Mutating a nanobody against NifW

The surface this nanobody covers is a mostly helical patch of NifW, taking in the start of the chain and a nearby loop. The target is the nitrogenase-stabilizing/protective protein from Gammaproteobacteria, and the sequence may be just one domain of it.

Target: MEQALDYFEIGYESKFINEHRSQIVKRFNGNLILAKPDDWFAARRTLKNAYCKVQRSQFTKETRQACRGCTTCQRC

Starting nanobody: QVQLQESGGGLVQAGGSLRLSCAASGSIISNHPITWYRQAPGKQREWVATMLSDDMAIYASSVEGRFTLSRDNAKNTVYLQMNSLKPEDTAVYYCNLKENGVFYWGQGTQVTVSS

Computed backbone of the complex, before any changes:
């Protein structure tokens, strides 16, 4: 997962990946079925959206507001 | 120091099959995503498929269901199995590896699909 995020130039936290790897992989696979990416940028967006969705799902309403300033989660 | 070499290209009739190889040296292929791109004359380079290090492969919609990625770690090689080939698959196929922020490309292998 980390190598994929690095390949697509997506910022991440290693601790978060270690704790949520299976959730991110599962969501990424589901997103690929729907998005059907045709280029590097579309594939990157698909992975970034999966990562950001899992990240937001771990936060309370107040914590989610704090994440809005995060460069990784911007406009997720 | 990272070097990639594609092989297995050639001439094949429509509906045929071909297996491309991307052999790496100077890097361990299982530690990095390996991507296939293709470029036909007069067209932009097109993403084909990526083998991710988590045993995950993703495909462009134009090739999904026809192309399959596999990896042989003992040979440090990624394979692209191409089935049900069409004339529009005619291109030079490149493999690519990213390491330490740098993209490494092979020289390409020509695939020609005749009708």
């Amino acid at each position: 997962m980390e190598q994929a995020l690095d390949y697509f130039e997506i910022g991440y936290e290693s601790k978060f990946i270690n704790e949520h790897r299976s959730q991110i992989v599962k969501r990424f696979n589901g997103n690929l079925i729907l998005a059907k990416p045709d280029d590097w940028f579309a594939a990157r967006r698909t992975l970034k959206n999966a990562y950001c969705k899992v990240q937001r799902s771990q936060f309370t309403k107040e914590t989610r507001q704090a994440c809005r300033g995060c460069t990784t989660c911007q406009r997720c | 120091q990272v070097q990639l070499q594609e092989s297995g290209g050639g001439l094949v009739q429509a509906g045929g099959s071909l297996r491309l190889s991307c052999a790496a040296s100077g890097s361990i292929i299982s530690n990095h995503p390996i991507t296939w791109y293709r470029q036909a004359p007069g067209k932009q380079r097109e993403w084909v498929a990526t083998m991710l290090s988590d045993d995950m492969a993703i495909y462009a919609s134009s090739v999904e269901g026809r192309f399959t990625l596999s990896r042989d770690n003992a040979k440090n090689t990624v394979y692209l199995q191409m089935n049900s080939l069409k004339p529009e698959d005619t291109a030079v196929y490149y493999c690519n590896l990213k390491e330490n922020g740098v993209f490494y490309w092979g020289q390409g292998t020509q695939v020609t699909v005749s009708s």

Every structure and effect on binding here comes from a model's predictions, with nothing measured. Numbering is sequential along each chain, not by an antibody scheme. Mutations are always in the binder, and each step is compared with the working design, the best so far. The starting nanobody cannot be placed on the target with confidence.

Step 1 is S53→D in CDR2, and the modelled interface improves greatly. A defined pose appears, with D53 hydrogen bonding to the backbone of target M1, E2, Q3 and A4 and resting against M1 and Q3. Carboxylates suit the exposed NH groups at the start of a helix, which probably outweighs the like charge of target E2 nearby. This becomes the working design.

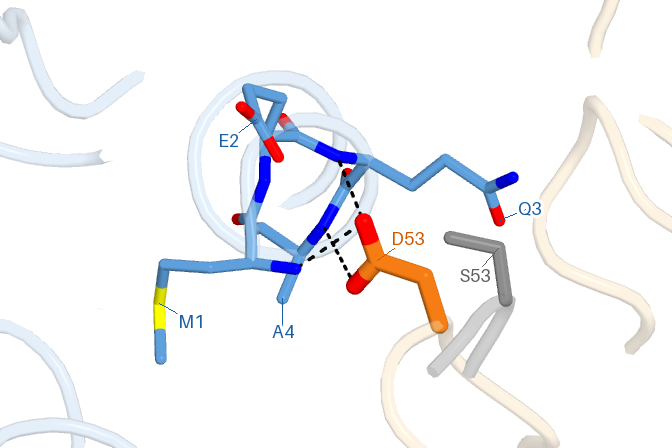
S53→D with target M1, E2, Q3 and A4, showing the old side chain in gray, the new one in orange and the target in blue. Dashes in these pictures mark polar contacts in a single prediction; the discussion ignores those that don't recur across predictions.

Step 2, A57→L in CDR2, scores above the working design and is kept. Either side chain only grazes target L32, so the effect looks indirect. Binder L52 gains packing on target F8 and F28 and a backbone hydrogen bond to target Q3, while D53 loosens its hold on target M1 and E2.

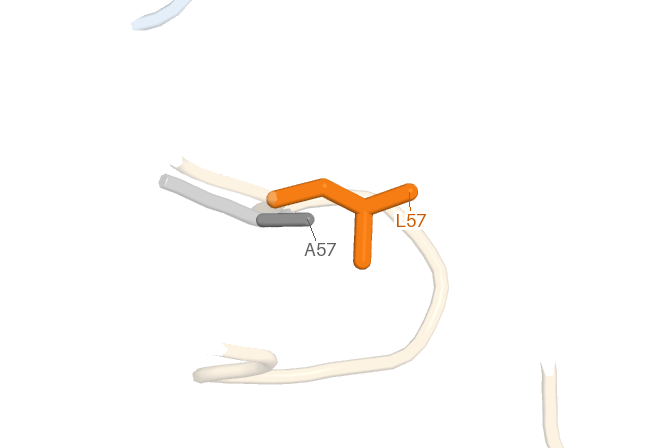
A57→L, with no target residue near enough to draw.

With D53→T + D55→L in step 3, the modelled interface deteriorates. Both CDR2 aspartates form salt bridges with target R21 in the working design, and neutral replacements cannot. T53 also loses the hydrogen bond to the target M1 backbone. Lost charge pairing is a plausible cause, though the two mutations cannot be separated.

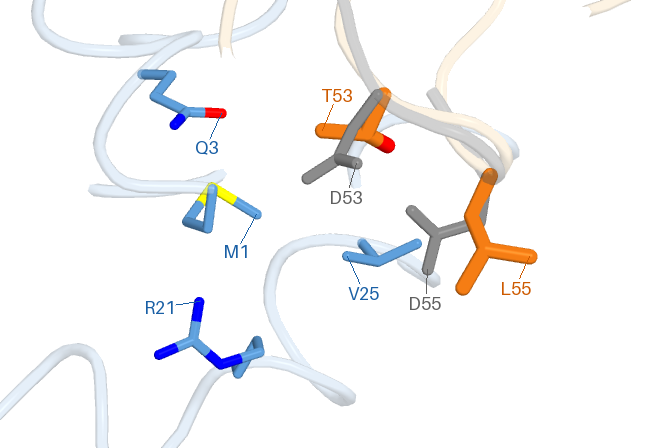
D53→T + D55→L with target M1, Q3, R21 and V25.

Step 4 tries D55→F, which scores far below the working design. The backbone hydrogen bond to target N29 survives, but the salt bridge to target R21 and the packing on V25 go, and binder D53 loses R21 too. As with leucine, a hydrophobic group seems a poor substitute for an acid here.

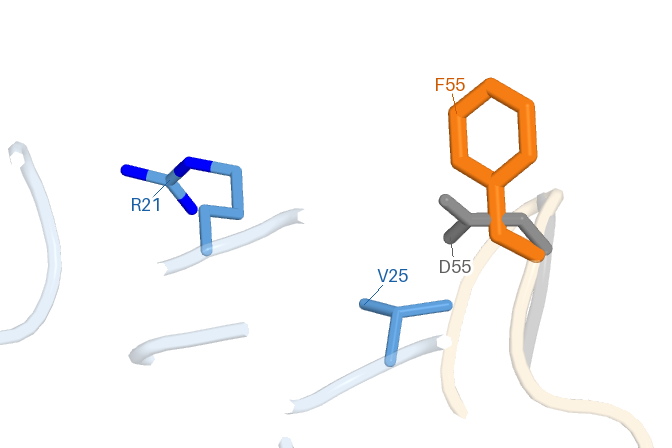
D55→F with target R21 and V25.

Step 5, M56→W in CDR2, is computed to be highly unfavorable. Methionine nestles among target M1, A4, V25, F28 and L47, whereas the tryptophan variant has no reliable pose. This hydrophobic pocket probably accommodates a flexible chain better than a large, rigid ring.

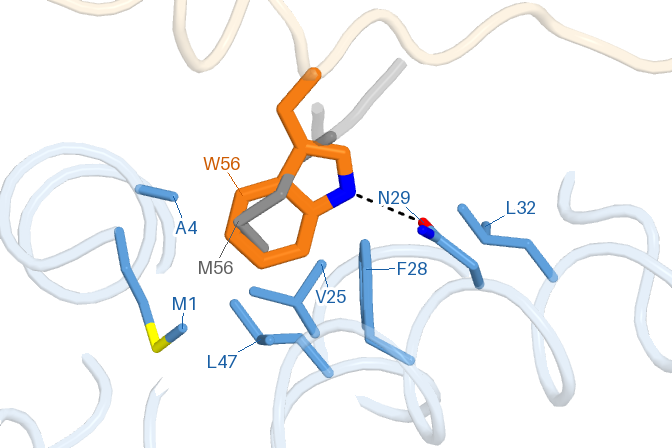
M56→W with target M1, A4, V25, F28, N29, L32 and L47.

L57→F, step 6, scores about level with the working design. Phenylalanine only brushes target L32, as leucine does, so the position seems to tolerate either shape. L57 stays.

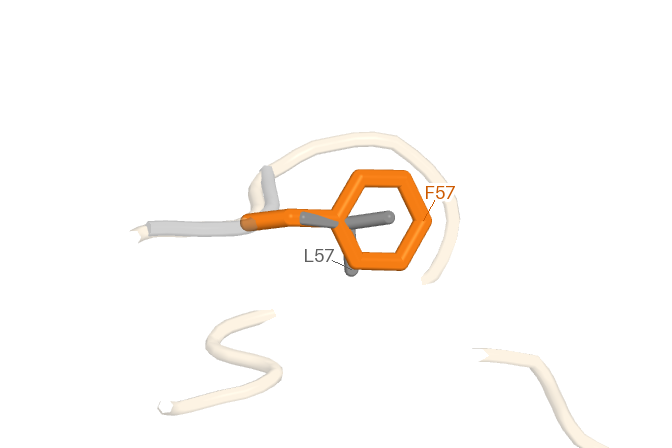
L57→F, with no target residue in drawing range.

Step 7 makes P33→W + L52→H, and the nanobody is much less likely to bind, by the model. P33 in CDR1 lies against target Q3 and Y7, and L52 in CDR2 against target A4, Y7, F8 and F28. After the change, no convincing pose remains. Crowding by tryptophan or a polar histidine among hydrophobic groups could each be responsible.

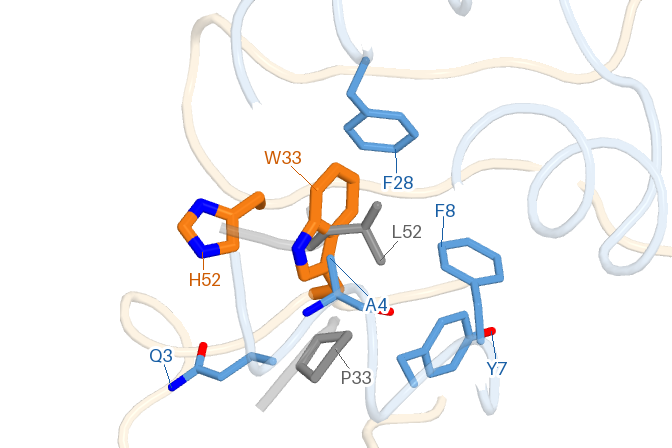
P33→W + L52→H with target Q3, A4, Y7, F8 and F28.

In step 8, Y59→E in CDR2, the modelled interface deteriorates sharply. Both residues make only glancing contact with target P37, which explains little. Elsewhere, binder L52 loses target F8 and D53 loses its R21 salt bridge. Repulsion from target D38 and D39 is conceivable, but the contacts do not show it.

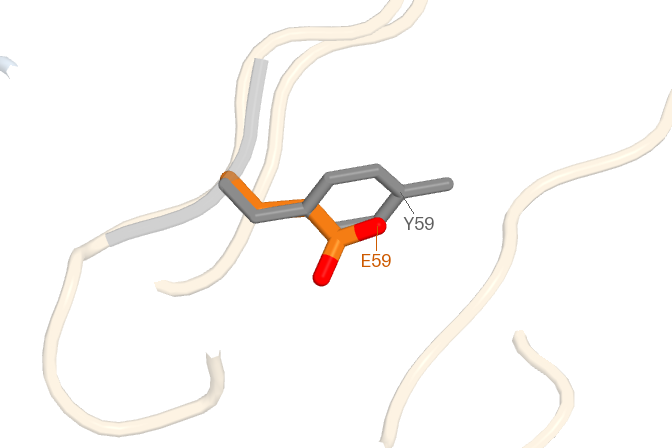
Y59→E, with no target residue close enough to show.

Step 9, S30→R in CDR1, is computed to be roughly neutral and is not kept. This position hydrogen bonds to target Q3 through its backbone, which arginine does just as serine does.

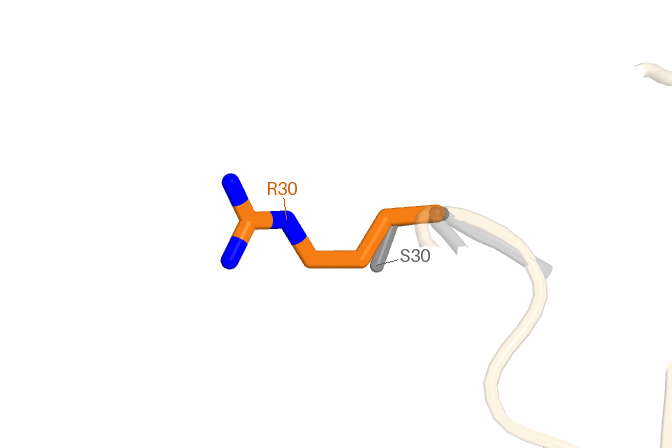
S30→R, with no target residue near enough to draw.

For step 10, H32→Y + P33→V in CDR1, the modelled interface improves, and both are carried forward. Position 32 still skims target Q3, and valine covers target Q3 and Y7 as proline does. Binder D53 regains packing on target M1 and its bond to the E2 backbone, while giving up R21. The loops may be settling differently, but neither mutation can be credited alone.

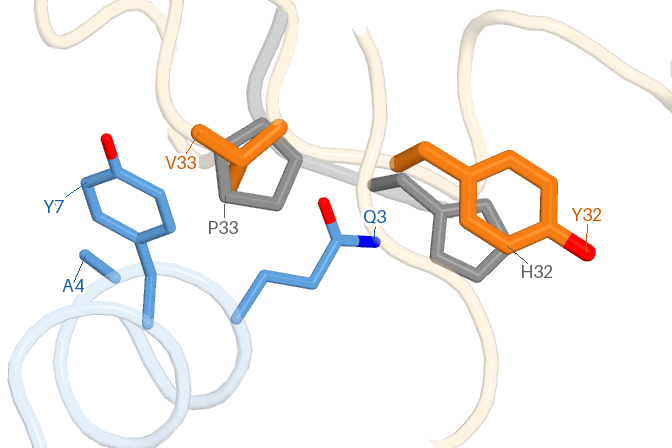
H32→Y + P33→V with target Q3, A4 and Y7.

Step 11 combines T35→Y + D53→Y + M56→L and scores far below the working design. The model can no longer place the binder confidently. The mutations disturb T35's hydrogen bond to target Y7, D53's hold on the target's first residues, and M56's packing on target M1, V25 and F28. Any of these could account for the result.

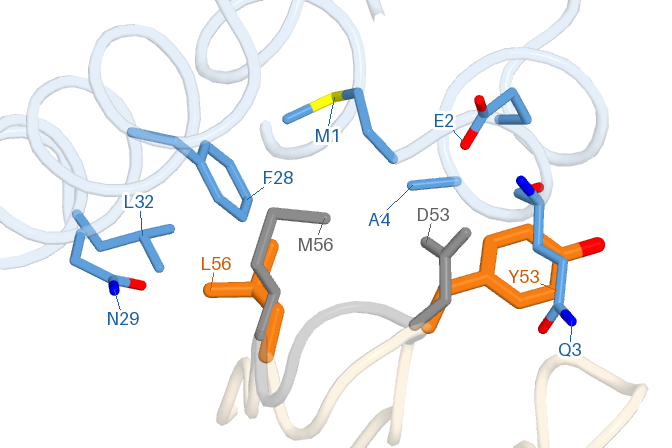
D53→Y + M56→L, laid onto the earlier design's pose, with target M1, E2, Q3, A4, F28, N29 and L32.

Step 12, I28→S in CDR1, leaves the modelled interface essentially unchanged. Neither residue makes lasting contact with the target, and the working design keeps I28.

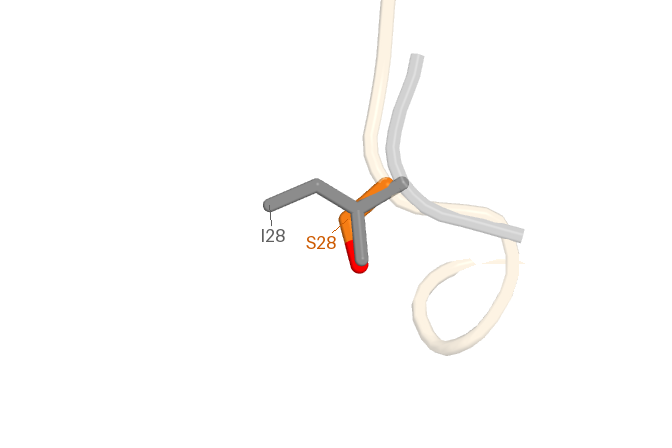
I28→S, with no target residue in drawing range.

Y32→K + I58→M + Y59→F, step 13, is computed to be unfavorable. In CDR2, M58 keeps isoleucine's packing on target F28 and L32 and adds A43, while F59 drifts from target P37. K32 still only grazes target Q3. Binder D53 and D55 regain salt bridges to target R21, but D53 slips from M1 and E2. No single mutation can be blamed.

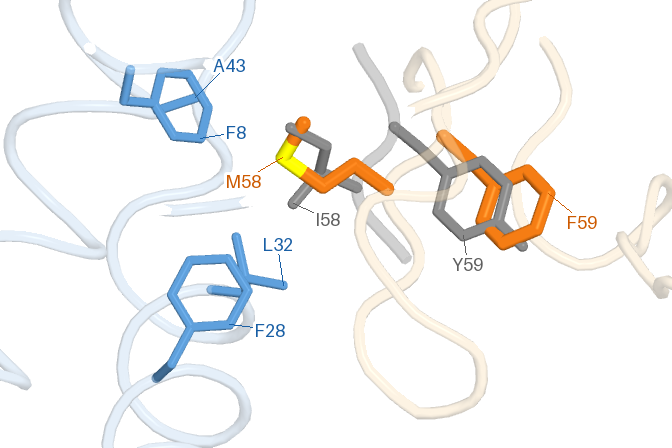
I58→M + Y59→F with target F8, F28, L32 and A43.

Step 14 is D54→E in CDR2, and it scores about the same as the working design. Aspartate hydrogen bonds to the target M1 backbone, packs on M1, R21 and V25, and forms a salt bridge with R21. Glutamate holds none of these steadily, but binder D53 takes over the salt bridge, which may compensate. D54 stays.

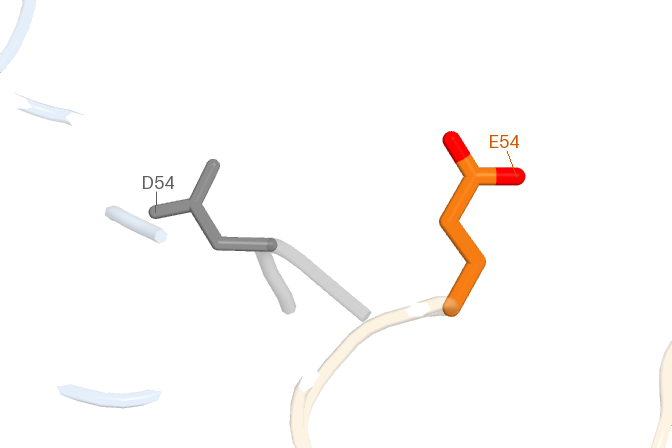
D54→E, with the old binder laid onto the new pose and no target residue near enough to draw.

Step 15, I28→S + I58→M + F103→Y, makes the nanobody more likely to bind, by the model, and all are kept. S28 remains away from the target, while M58 adds target F8 and A43 to its packing. In CDR3, where phenylalanine has no steady contact, Y103 packs on target Y7 and hydrogen bonds to the Y7 backbone and to E9. Binder Y37 also picks up target Y7 and W40. The new hydroxyl is an appealing explanation, since I28→S alone is neutral, but F103→Y and I58→M are never tested singly.

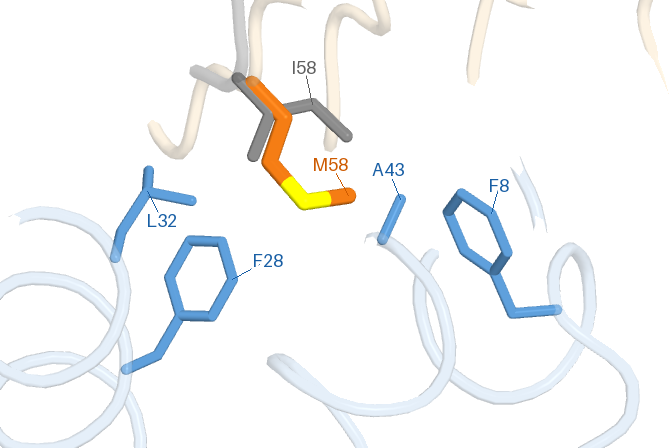
I58→M with target F8, F28, L32 and A43.

Step 16 brings T35→A + D53→S + D54→S, and the modelled interface deteriorates. A35 still packs on target Y7 but has no hydroxyl to bond with it. Neither serine keeps steady target contact, so the aspartates' bonds to the target's N-terminal backbone and R21 disappear. These polar losses probably explain the drop, in unknown shares.

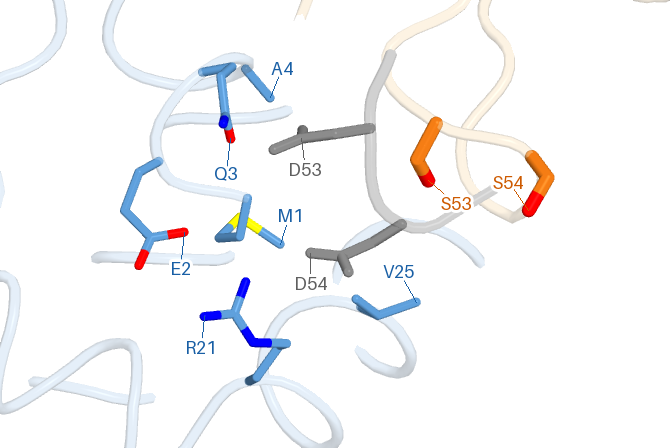
D53→S + D54→S with target M1, E2, Q3, A4, R21 and V25.

The best design is the one from step 15, carrying I28→S + H32→Y + P33→V + S53→D + A57→L + I58→M + F103→Y. It scores far above the start and has a confidently predicted interface.

Final nanobody: QVQLQESGGGLVQAGGSLRLSCAASGSSISNYVITWYRQAPGKQREWVATMLDDDMLMYASSVEGRFTLSRDNAKNTVYLQMNSLKPEDTAVYYCNLKENGVYYWGQGTQVTVSS

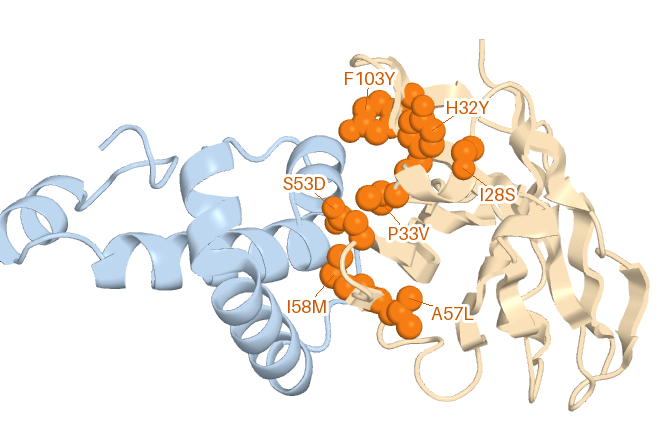
The final complex, with the target in pale blue, the binder in pale orange and side chains that differ from the start as orange spheres.

For this target, the predictions favor an acidic CDR2 tip. Binder D53 holds the backbone of target M1 to A4, the best-supported feature, and aspartates at 53, 54 and 55 take turns pairing with target R21. Beside them, the hydrophobic face around target F8, V25, F28 and L32 suits the aliphatic or flexible side chains of binder L52, M56 and M58.

Target Y7 is the other hub. In the final model it receives hydrogen bonds from binder T35, Y37, N96 and Y103, with compact V33 alongside. Binder K98 pairs with target D6, and framework W47 lies across target P37 to W40, though neither is tested by mutation.

The predictions argue against tryptophan at binder position 56, phenylalanine at 55 and glutamate at 59. Combinations that remove D53 or put a bulky ring at 33 or 35 also fare poorly, with the blame less certain. Positions 28 and 30 look tolerant, and 57 accepts either large hydrophobic residue tried.